Design review of a nanobody against a plant glutaredoxin domain protein

The target is a glutaredoxin domain-containing protein from flowering plants (Mesangiospermae). The site lies around its last helix and the short, largely hydrophobic tail that follows.

Target sequence: MALVTRLGSEYPVVIFSKSSCSMSHSIKSLLSSFGANLRVYEIDEDSNGQQMETELKALGRKPSVPAVFIGQELIGGSNEIFSLHLKGKLVPLLLNANAIWL

Starting nanobody sequence: QWQLVESGGGLVQAGGSLRLSCTASGFTSDDVALGWYRQTAGNEREWVALISSSLRALYADSVKGRFTISRDNAKNTVYLQMNSLKPEDTAVYYCTALERNERRGRPDKYWGQGTPVTVSS

Predicted starting complex, target first:
Amino acid sequence: MALVTRLGSEYPVVIFSKSSCSMSHSIKSLLSSFGANLRVYEIDEDSNGQQMETELKALGRKPSVPAVFIGQELIGGSNEIFSLHLKGKLVPLLLNANAIWL
Amino acid sequence: QWQLVESGGGLVQAGGSLRLSCTASGFTSDDVALGWYRQTAGNEREWVALISSSLRALYADSVKGRFTISRDNAKNTVYLQMNSLKPEDTAVYYCTALERNERRGRPDKYWGQGTPVTVSS
Repeated sequence: MALVTRLGSEYPVVIFSKSSCSMSHSIKSLLSSFGANLRVYEIDEDSNGQQMETELKALGRKPSVPAVFIGQELIGGSNEIFSLHLKGKLVPLLLNANAIWL
Repeated sequence: QWQLVESGGGLVQAGGSLRLSCTASGFTSDDVALGWYRQTAGNEREWVALISSSLRALYADSVKGRFTISRDNAKNTVYLQMNSLKPEDTAVYYCTALERNERRGRPDKYWGQGTPVTVSS
């Protein structure tokens, strides 16, 4: 609980992913296309990766990754991010979180 | 010290056009993105458009195809050409600057005083 919530709150956009996860690449590309700077934790390569995965599952993530925090709030995974994009709400959310780094 | 000075607001009939201008001073041009937000009574400010110093532009879905943002880096001035105006575009339009702040890891956000736009049906 405390680790992923703390890390997810320390930067405007934080992504927990696995290096083997192709969907995490799609999310990174989309967010980068709007000029957002990203902090990425690859949990399969992090020394705290098992703790991170356990905590993400406890927050209701299934699967545990990708998990995206914007503005200190867990937004969700690919379904949630792409849904916000299709509704035209993703860029305003990034701007409100001060995440756009043009 | 910084300033953001808007102009170009007014009253226009639906289907008409207006061009807003904003001159930014006291900012380093390469370190600032310039843009526009708008606000109706009782609501939060809504993002409209943003343009970087390298002229990369972003638009809210509600204005794509109707509004064009542009920028003259030599004059440090941002423009919003608003075409095919609708009554729902009625708002106070605020010039916005996002200034890079590498120490904070996120931009500082600055606002102009606002210029009212009224679109009558």

All structures and binding effects described here are computed, and none has been measured. Numbering is sequential along each chain and follows no antibody scheme.

In the starting model, the nanobody's framework Trp47 rests on target Val91, Pro92 and Leu95. From CDR2, Leu50, Ser52 and Arg56 gather around the target's terminal Leu102, and Arg56 hydrogen bonds to the backbone of target Ser33. From CDR3, Arg100 and Pro107 lie against target Trp101, while Arg106 and Pro107 meet target Asn98. Binder Arg100 and Lys109 hydrogen bond to the target backbone at Leu102 and Leu95, respectively. Each mutant is made from and compared with the incumbent, the best design so far, and all mutations are in the binder.

The first mutant changes arginine 56 to methionine and proline 107 to leucine, and it underperforms in silico. Methionine cannot donate arginine's hydrogen bond to target Ser33, and leucine replaces a rigid ring seated against target Asn98 and Trp101. Either change could matter, but the model gives no reliable placement in which to check.

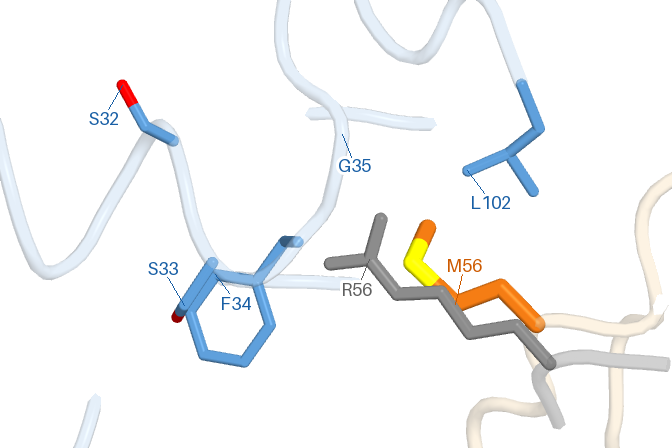
Arginine 56 to methionine is shown near target Ser33, Phe34 and Leu102, with the old side chain in gray, the new one in orange and target residues in blue. Dashes in these pictures mark polar contacts in a single prediction; a bond that most other predictions lack is treated as absent in the text.

Changing leucine 50 to aspartate and lysine 109 to histidine is predicted to impair binding severely. The binding geometry becomes uncertain, so the explanation rests on the old contacts. Aspartate would put a charge against hydrophobic target Leu102, and histidine may be too short to reach the backbone of target Leu95.

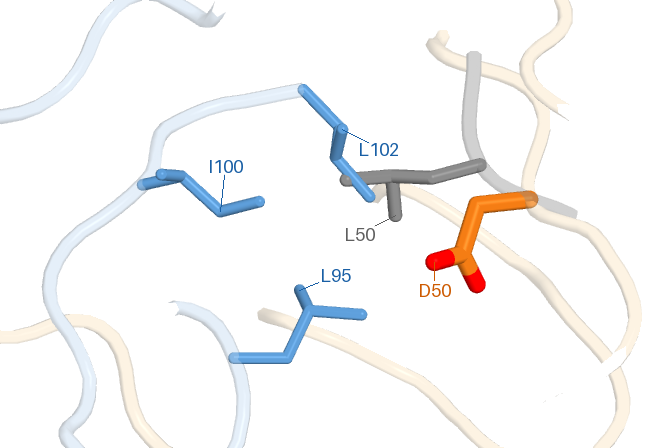
Leucine 50 to aspartate is shown with target Leu95, Ile100 and Leu102.

With leucine 98 to isoleucine and arginine 106 to leucine, predicted affinity falls. Binder Leu98 only grazes target Leu95 in the incumbent, while Arg106 leans on target Asn98. Leucine may be a poorer neighbor for that polar amide, though the mutant yields no dependable structure to support the idea.

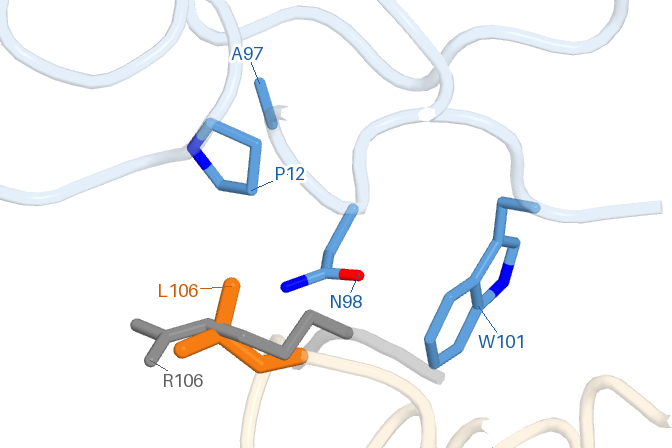
Arginine 106 to leucine is overlaid on the incumbent's pose near target Pro12, Asn98 and Trp101.

A mutant pairing serine 52 to tyrosine with proline 107 to tryptophan comes out far behind in the prediction. Both original residues are compact and sit directly against the target's tail, Ser52 at Leu102 and Pro107 at Asn98 and Trp101. The model cannot place the mutant with confidence, possibly because the large rings crowd the tail.

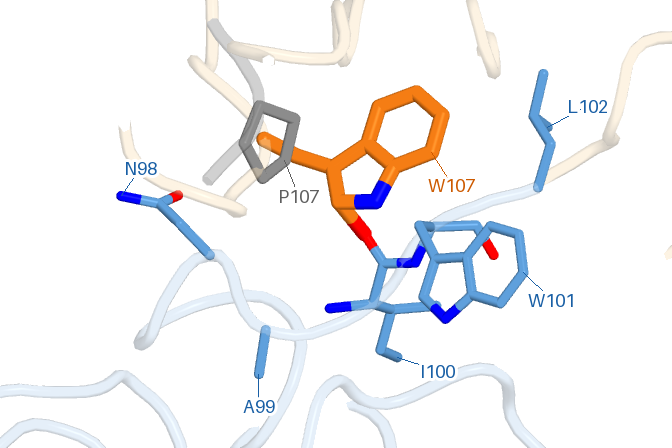
Proline 107 to tryptophan is shown beside the target's tail, from Asn98 to Leu102.

On its own, arginine 56 to lysine leaves predicted affinity about the same. Lysine preserves the hydrogen bond to the backbone of target Ser33 but gives up the packing against target Leu102, which suggests that arginine gains little from that packing. The starting design remains the incumbent.

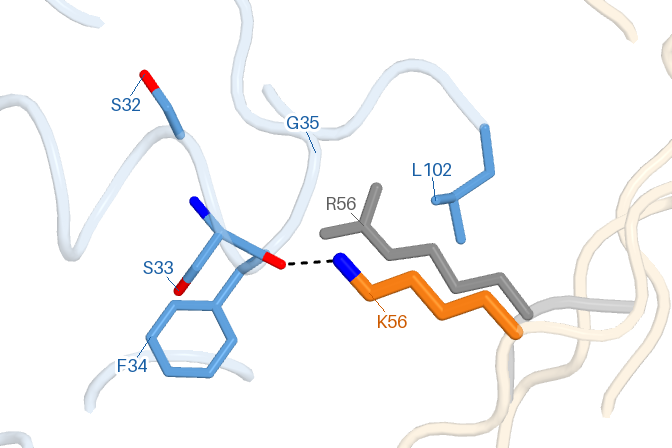
Arginine 56 to lysine is shown with target Ser33, Phe34 and Leu102.

The next mutant combines leucine 58 to valine, leucine 98 to proline, proline 107 to threonine and lysine 109 to alanine, and it underperforms badly in silico. The leucines make only glancing contact in the incumbent, but proline at 98 could distort the base of CDR3, and alanine cannot keep lysine's bond to target Leu95. No trustworthy pose emerges, and the causes cannot be separated.

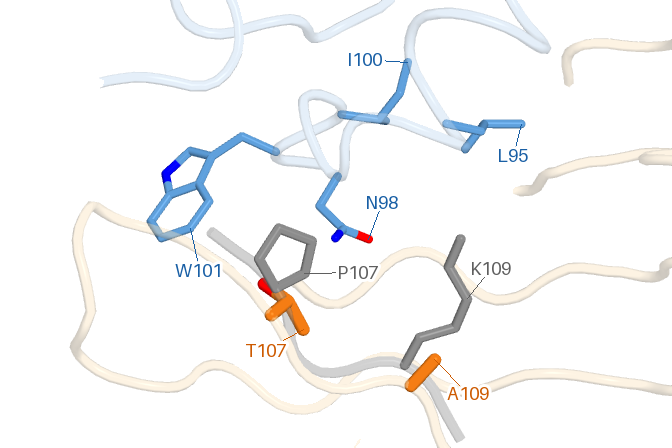
Proline 107 to threonine and lysine 109 to alanine are overlaid on the incumbent's pose with target Leu95, Asn98, Ile100 and Trp101.

Together, proline 107 to valine and lysine 109 to isoleucine are predicted to diminish binding greatly. The complex is again poorly defined. Isoleucine has no side-chain donor for the backbone of target Leu95, and the result fits the heavy losses of the other mutants lacking Lys109. This pair alone cannot show what valine contributes.

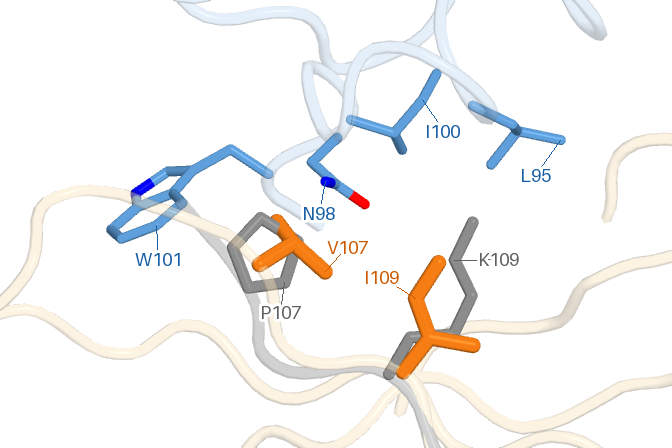
Proline 107 to valine and lysine 109 to isoleucine are overlaid on the incumbent's pose with target Leu95, Asn98, Ile100 and Trp101.

Combining serine 53 to arginine with proline 107 to valine is predicted to improve binding, and both mutations enter the incumbent. Unlike proline, valine has a backbone NH, and its main chain now hydrogen bonds to that of target Asn98. It also keeps the packing on target Asn98 and Trp101 and adds Ile100. Arg53 makes no lasting contact, so valine is the likelier source of the gain, although it is not tested alone. By the same reasoning, losing Lys109 probably explains the preceding result.

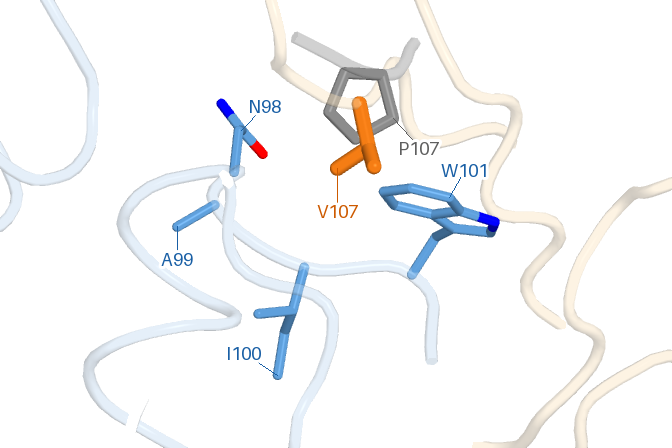
Proline 107 to valine is shown with target Asn98, Ala99, Ile100 and Trp101.

On this new background, the mutant with leucine 50 to phenylalanine and arginine 56 to tryptophan comes out behind in the prediction. Phe50 retains contact with target Leu102 and extends to Leu95, but Trp56 loses the bond to target Ser33 and only brushes Leu102. The added hydrophobic contact apparently does not make up for the lost polar one.

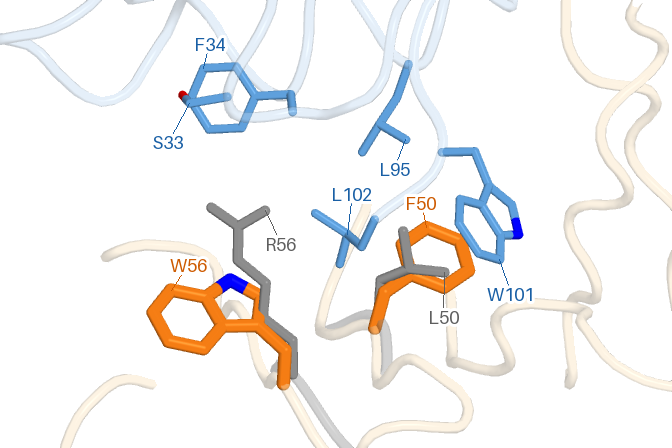
Arginine 56 to tryptophan and leucine 50 to phenylalanine are shown with target Ser33, Leu95 and Leu102.

When alanine 57 to phenylalanine, leucine 58 to isoleucine, arginine 106 to leucine and valine 107 to aspartate are combined, predicted affinity falls sharply. In the incumbent, Ala57 has no stable contact, Leu58 now lies against target Phe34 and Leu102, and Arg106 against target Pro12. The mutant has no reliable pose. Aspartate is a reasonable suspect, since it would put a charge where valine meets target Ile100 and Trp101, but the other mutations may contribute.

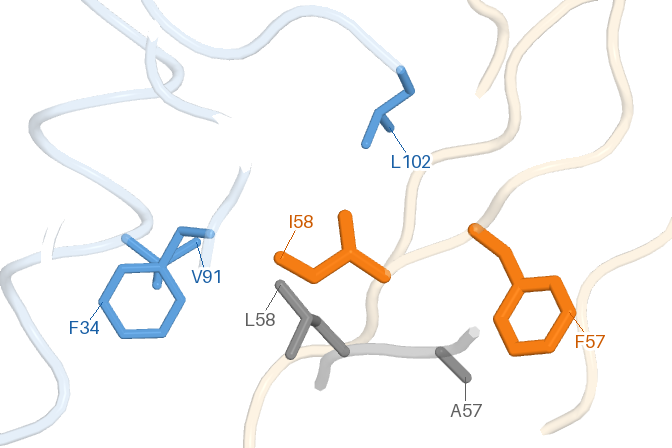
Leucine 58 to isoleucine and alanine 57 to phenylalanine are shown with target Phe34, Val91 and Leu102.

A mutant carrying leucine 58 to glycine and arginine 106 to isoleucine underperforms by a wide margin in silico. Ile106 still meets target Pro12, but Gly58 loses target Phe34 and scarcely reaches Leu102. Binder Ser52 also comes away from Leu102, while Leu50 picks up target Trp101. Looser packing around the target's terminal leucine is the likeliest cost.

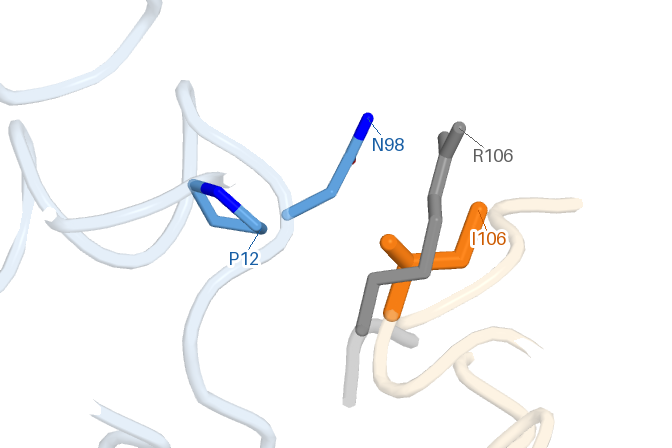
Arginine 106 to isoleucine is shown with target Pro12 and Asn98.

Changing aspartate 31 to serine, serine 52 to tryptophan, arginine 104 to tyrosine and glycine 105 to arginine is predicted to impair binding. Positions 31 and 104 lose faint contacts, and Arg105 touches the target only lightly. Trp52 covers target Ile100 as well as Leu102, but binder Leu50 leaves Leu102, and Val107 loses both its backbone bond and its packing with target Asn98. The added bulk may win local contact by displacing more useful interactions.

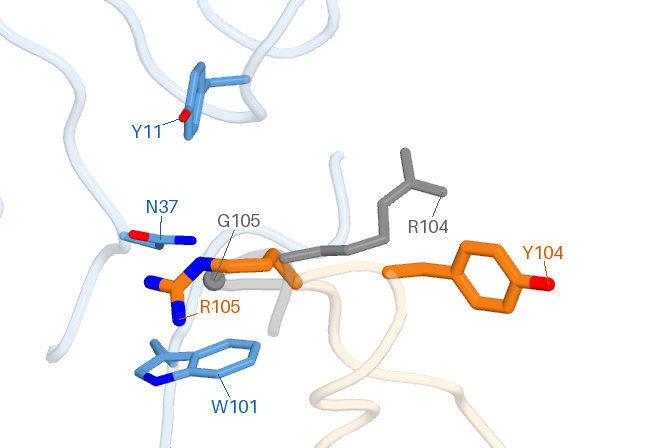
Glycine 105 to arginine and arginine 104 to tyrosine are shown with target Tyr11, Asn37 and Trp101.

The combination of leucine 50 to isoleucine, alanine 57 to isoleucine, leucine 98 to valine and arginine 104 to serine comes out far behind in the prediction. Binder Leu98 sits against target Trp101 in the incumbent, whereas the shorter valine only skims Ile100 and Trp101. Ile50 still meets target Leu102, positions 57 and 104 remain peripheral, and binder Asp31 gains contact with Trp101. These modest shifts do not explain so large a loss.

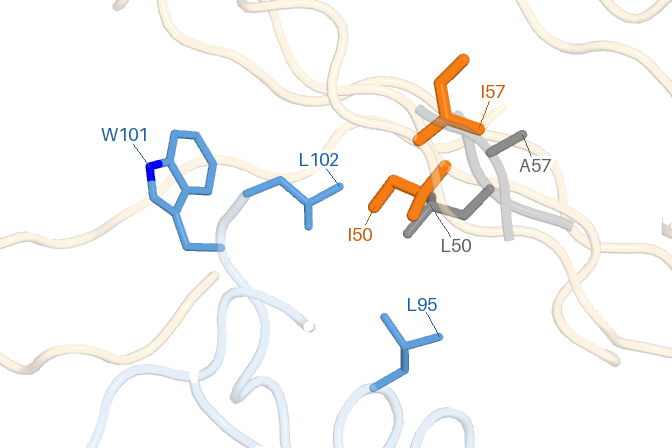
Leucine 50 to isoleucine and alanine 57 to isoleucine are shown with target Leu95, Trp101 and Leu102.

The single mutation arginine 106 to glutamine makes little difference to predicted binding and is not kept. Glutamine rests on target Pro12 as arginine does, and binder Asp31 again picks up target Trp101. A positive charge at 106 therefore seems dispensable in this background, at least when a long polar side chain replaces it.

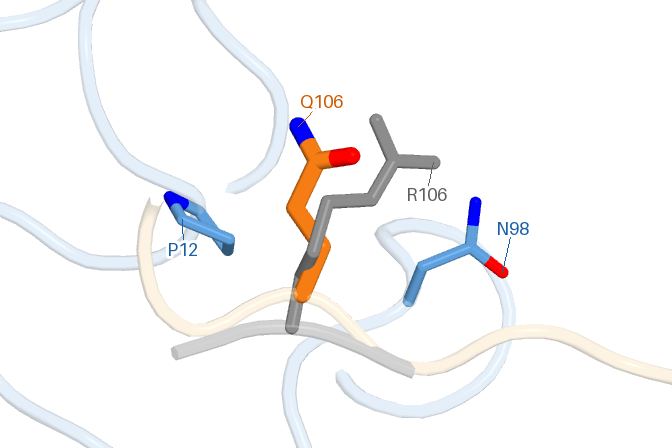
Arginine 106 to glutamine is shown with target Pro12 and Asn98.

A mutant with arginine 56 to tyrosine, alanine 57 to threonine, glutamate 99 to lysine and glutamate 102 to tyrosine outperforms the incumbent in silico, and all four mutations are carried forward. Tyr56 keeps the hydrogen bond to target Ser33 while lying against Leu102, a combination that tryptophan did not achieve. Binder Tyr102 settles on target Trp101, where glutamate had no persistent contact. Thr57 and Lys99 do not engage the target steadily. The tyrosines offer the most direct explanation, but the change in charge could also count, and no mutation is isolated.

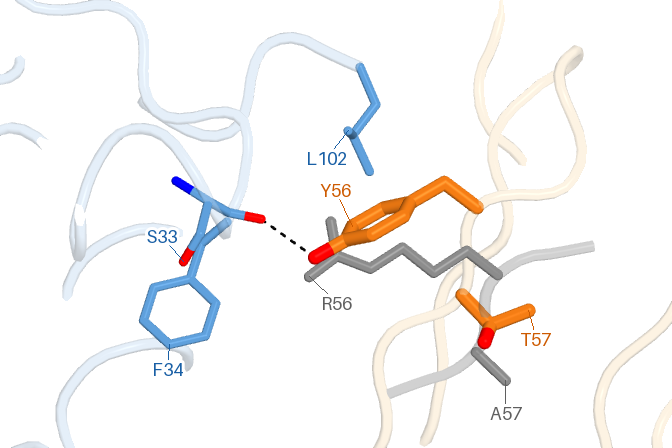
Arginine 56 to tyrosine and alanine 57 to threonine are shown with target Ser33, Phe34 and Leu102.

With glycine 105 to histidine alone, predicted affinity rises, and the mutant becomes the incumbent. The backbone hydrogen bond that position 105 by now makes to target Asn37 survives, and the new ring lies against target Tyr11. Next door, binder Arg106 gains hydrogen bonds to the backbone of target Ser9 and Glu10, along with packing on Pro12. Histidine probably helps both through its own contact and by positioning its neighbor.

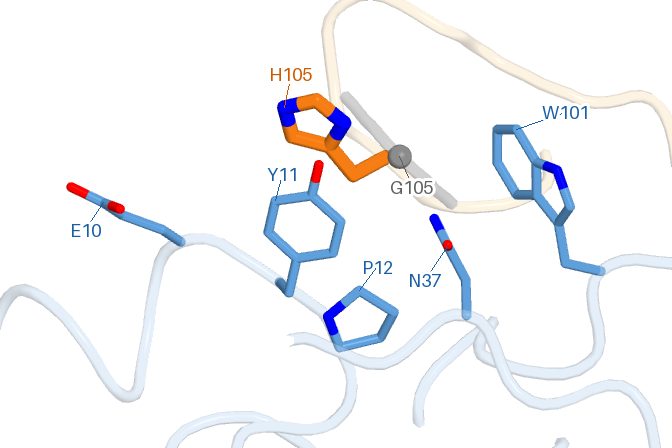
Glycine 105 to histidine is shown with target Glu10, Tyr11, Pro12 and Asn37.

This mutant is the best design overall. It comes out far ahead of the start in the prediction, and its interface is modelled with confidence. It carries serine 53 to arginine, arginine 56 to tyrosine, alanine 57 to threonine, glutamate 99 to lysine, glutamate 102 to tyrosine, glycine 105 to histidine and proline 107 to valine.

Final nanobody sequence: QWQLVESGGGLVQAGGSLRLSCTASGFTSDDVALGWYRQTAGNEREWVALISRSLYTLYADSVKGRFTISRDNAKNTVYLQMNSLKPEDTAVYYCTALKRNYRRHRVDKYWGQGTPVTVSS

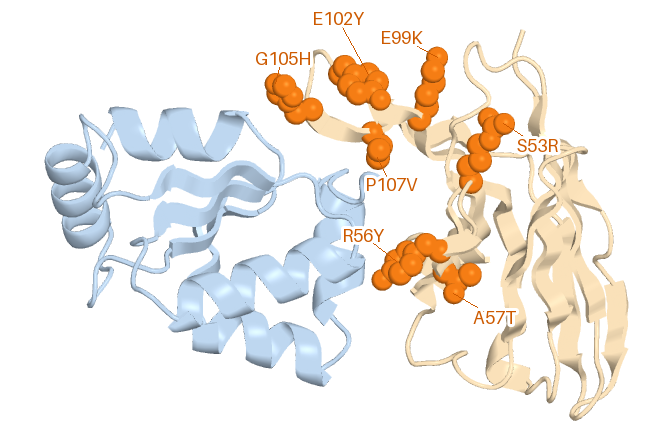
The final complex is shown with the target in pale blue, the binder in pale orange and the side chains that differ from the start as orange spheres.

For this target, the predictions favor close packing around the last helix and tail, bordered by hydrogen bonds to the target's backbone. Binder Trp47 covers target Val91, Pro92 and Leu95, and binder Arg100 engages Trp101 and the backbone of Leu102, though neither position is varied. Target Leu102 is best served by leucine at binder position 50, a small residue at 52 and a side chain at 56 that can also donate a hydrogen bond to target Ser33, such as tyrosine. In CDR3, the favored set is an aromatic at 102 against target Trp101, histidine at 105 against target Tyr11, and a long polar donor at 106 for target Ser9 and Glu10. Position 107 suits a compact hydrophobic residue with a free backbone NH beside target Asn98, and 109 suits lysine, which bonds to both target Leu95 and Asn98 in the final model.

The predictions argue against replacing binder Lys109, Leu58 or Leu98, placing aspartate at 50 or 107, putting large rings at 52 or 107, and using purely aliphatic side chains at 106. These cautions all come from mutants with several changes, so each is an inference. Across the series, extra contact is favored when the existing hydrogen bonds to the target's backbone are preserved.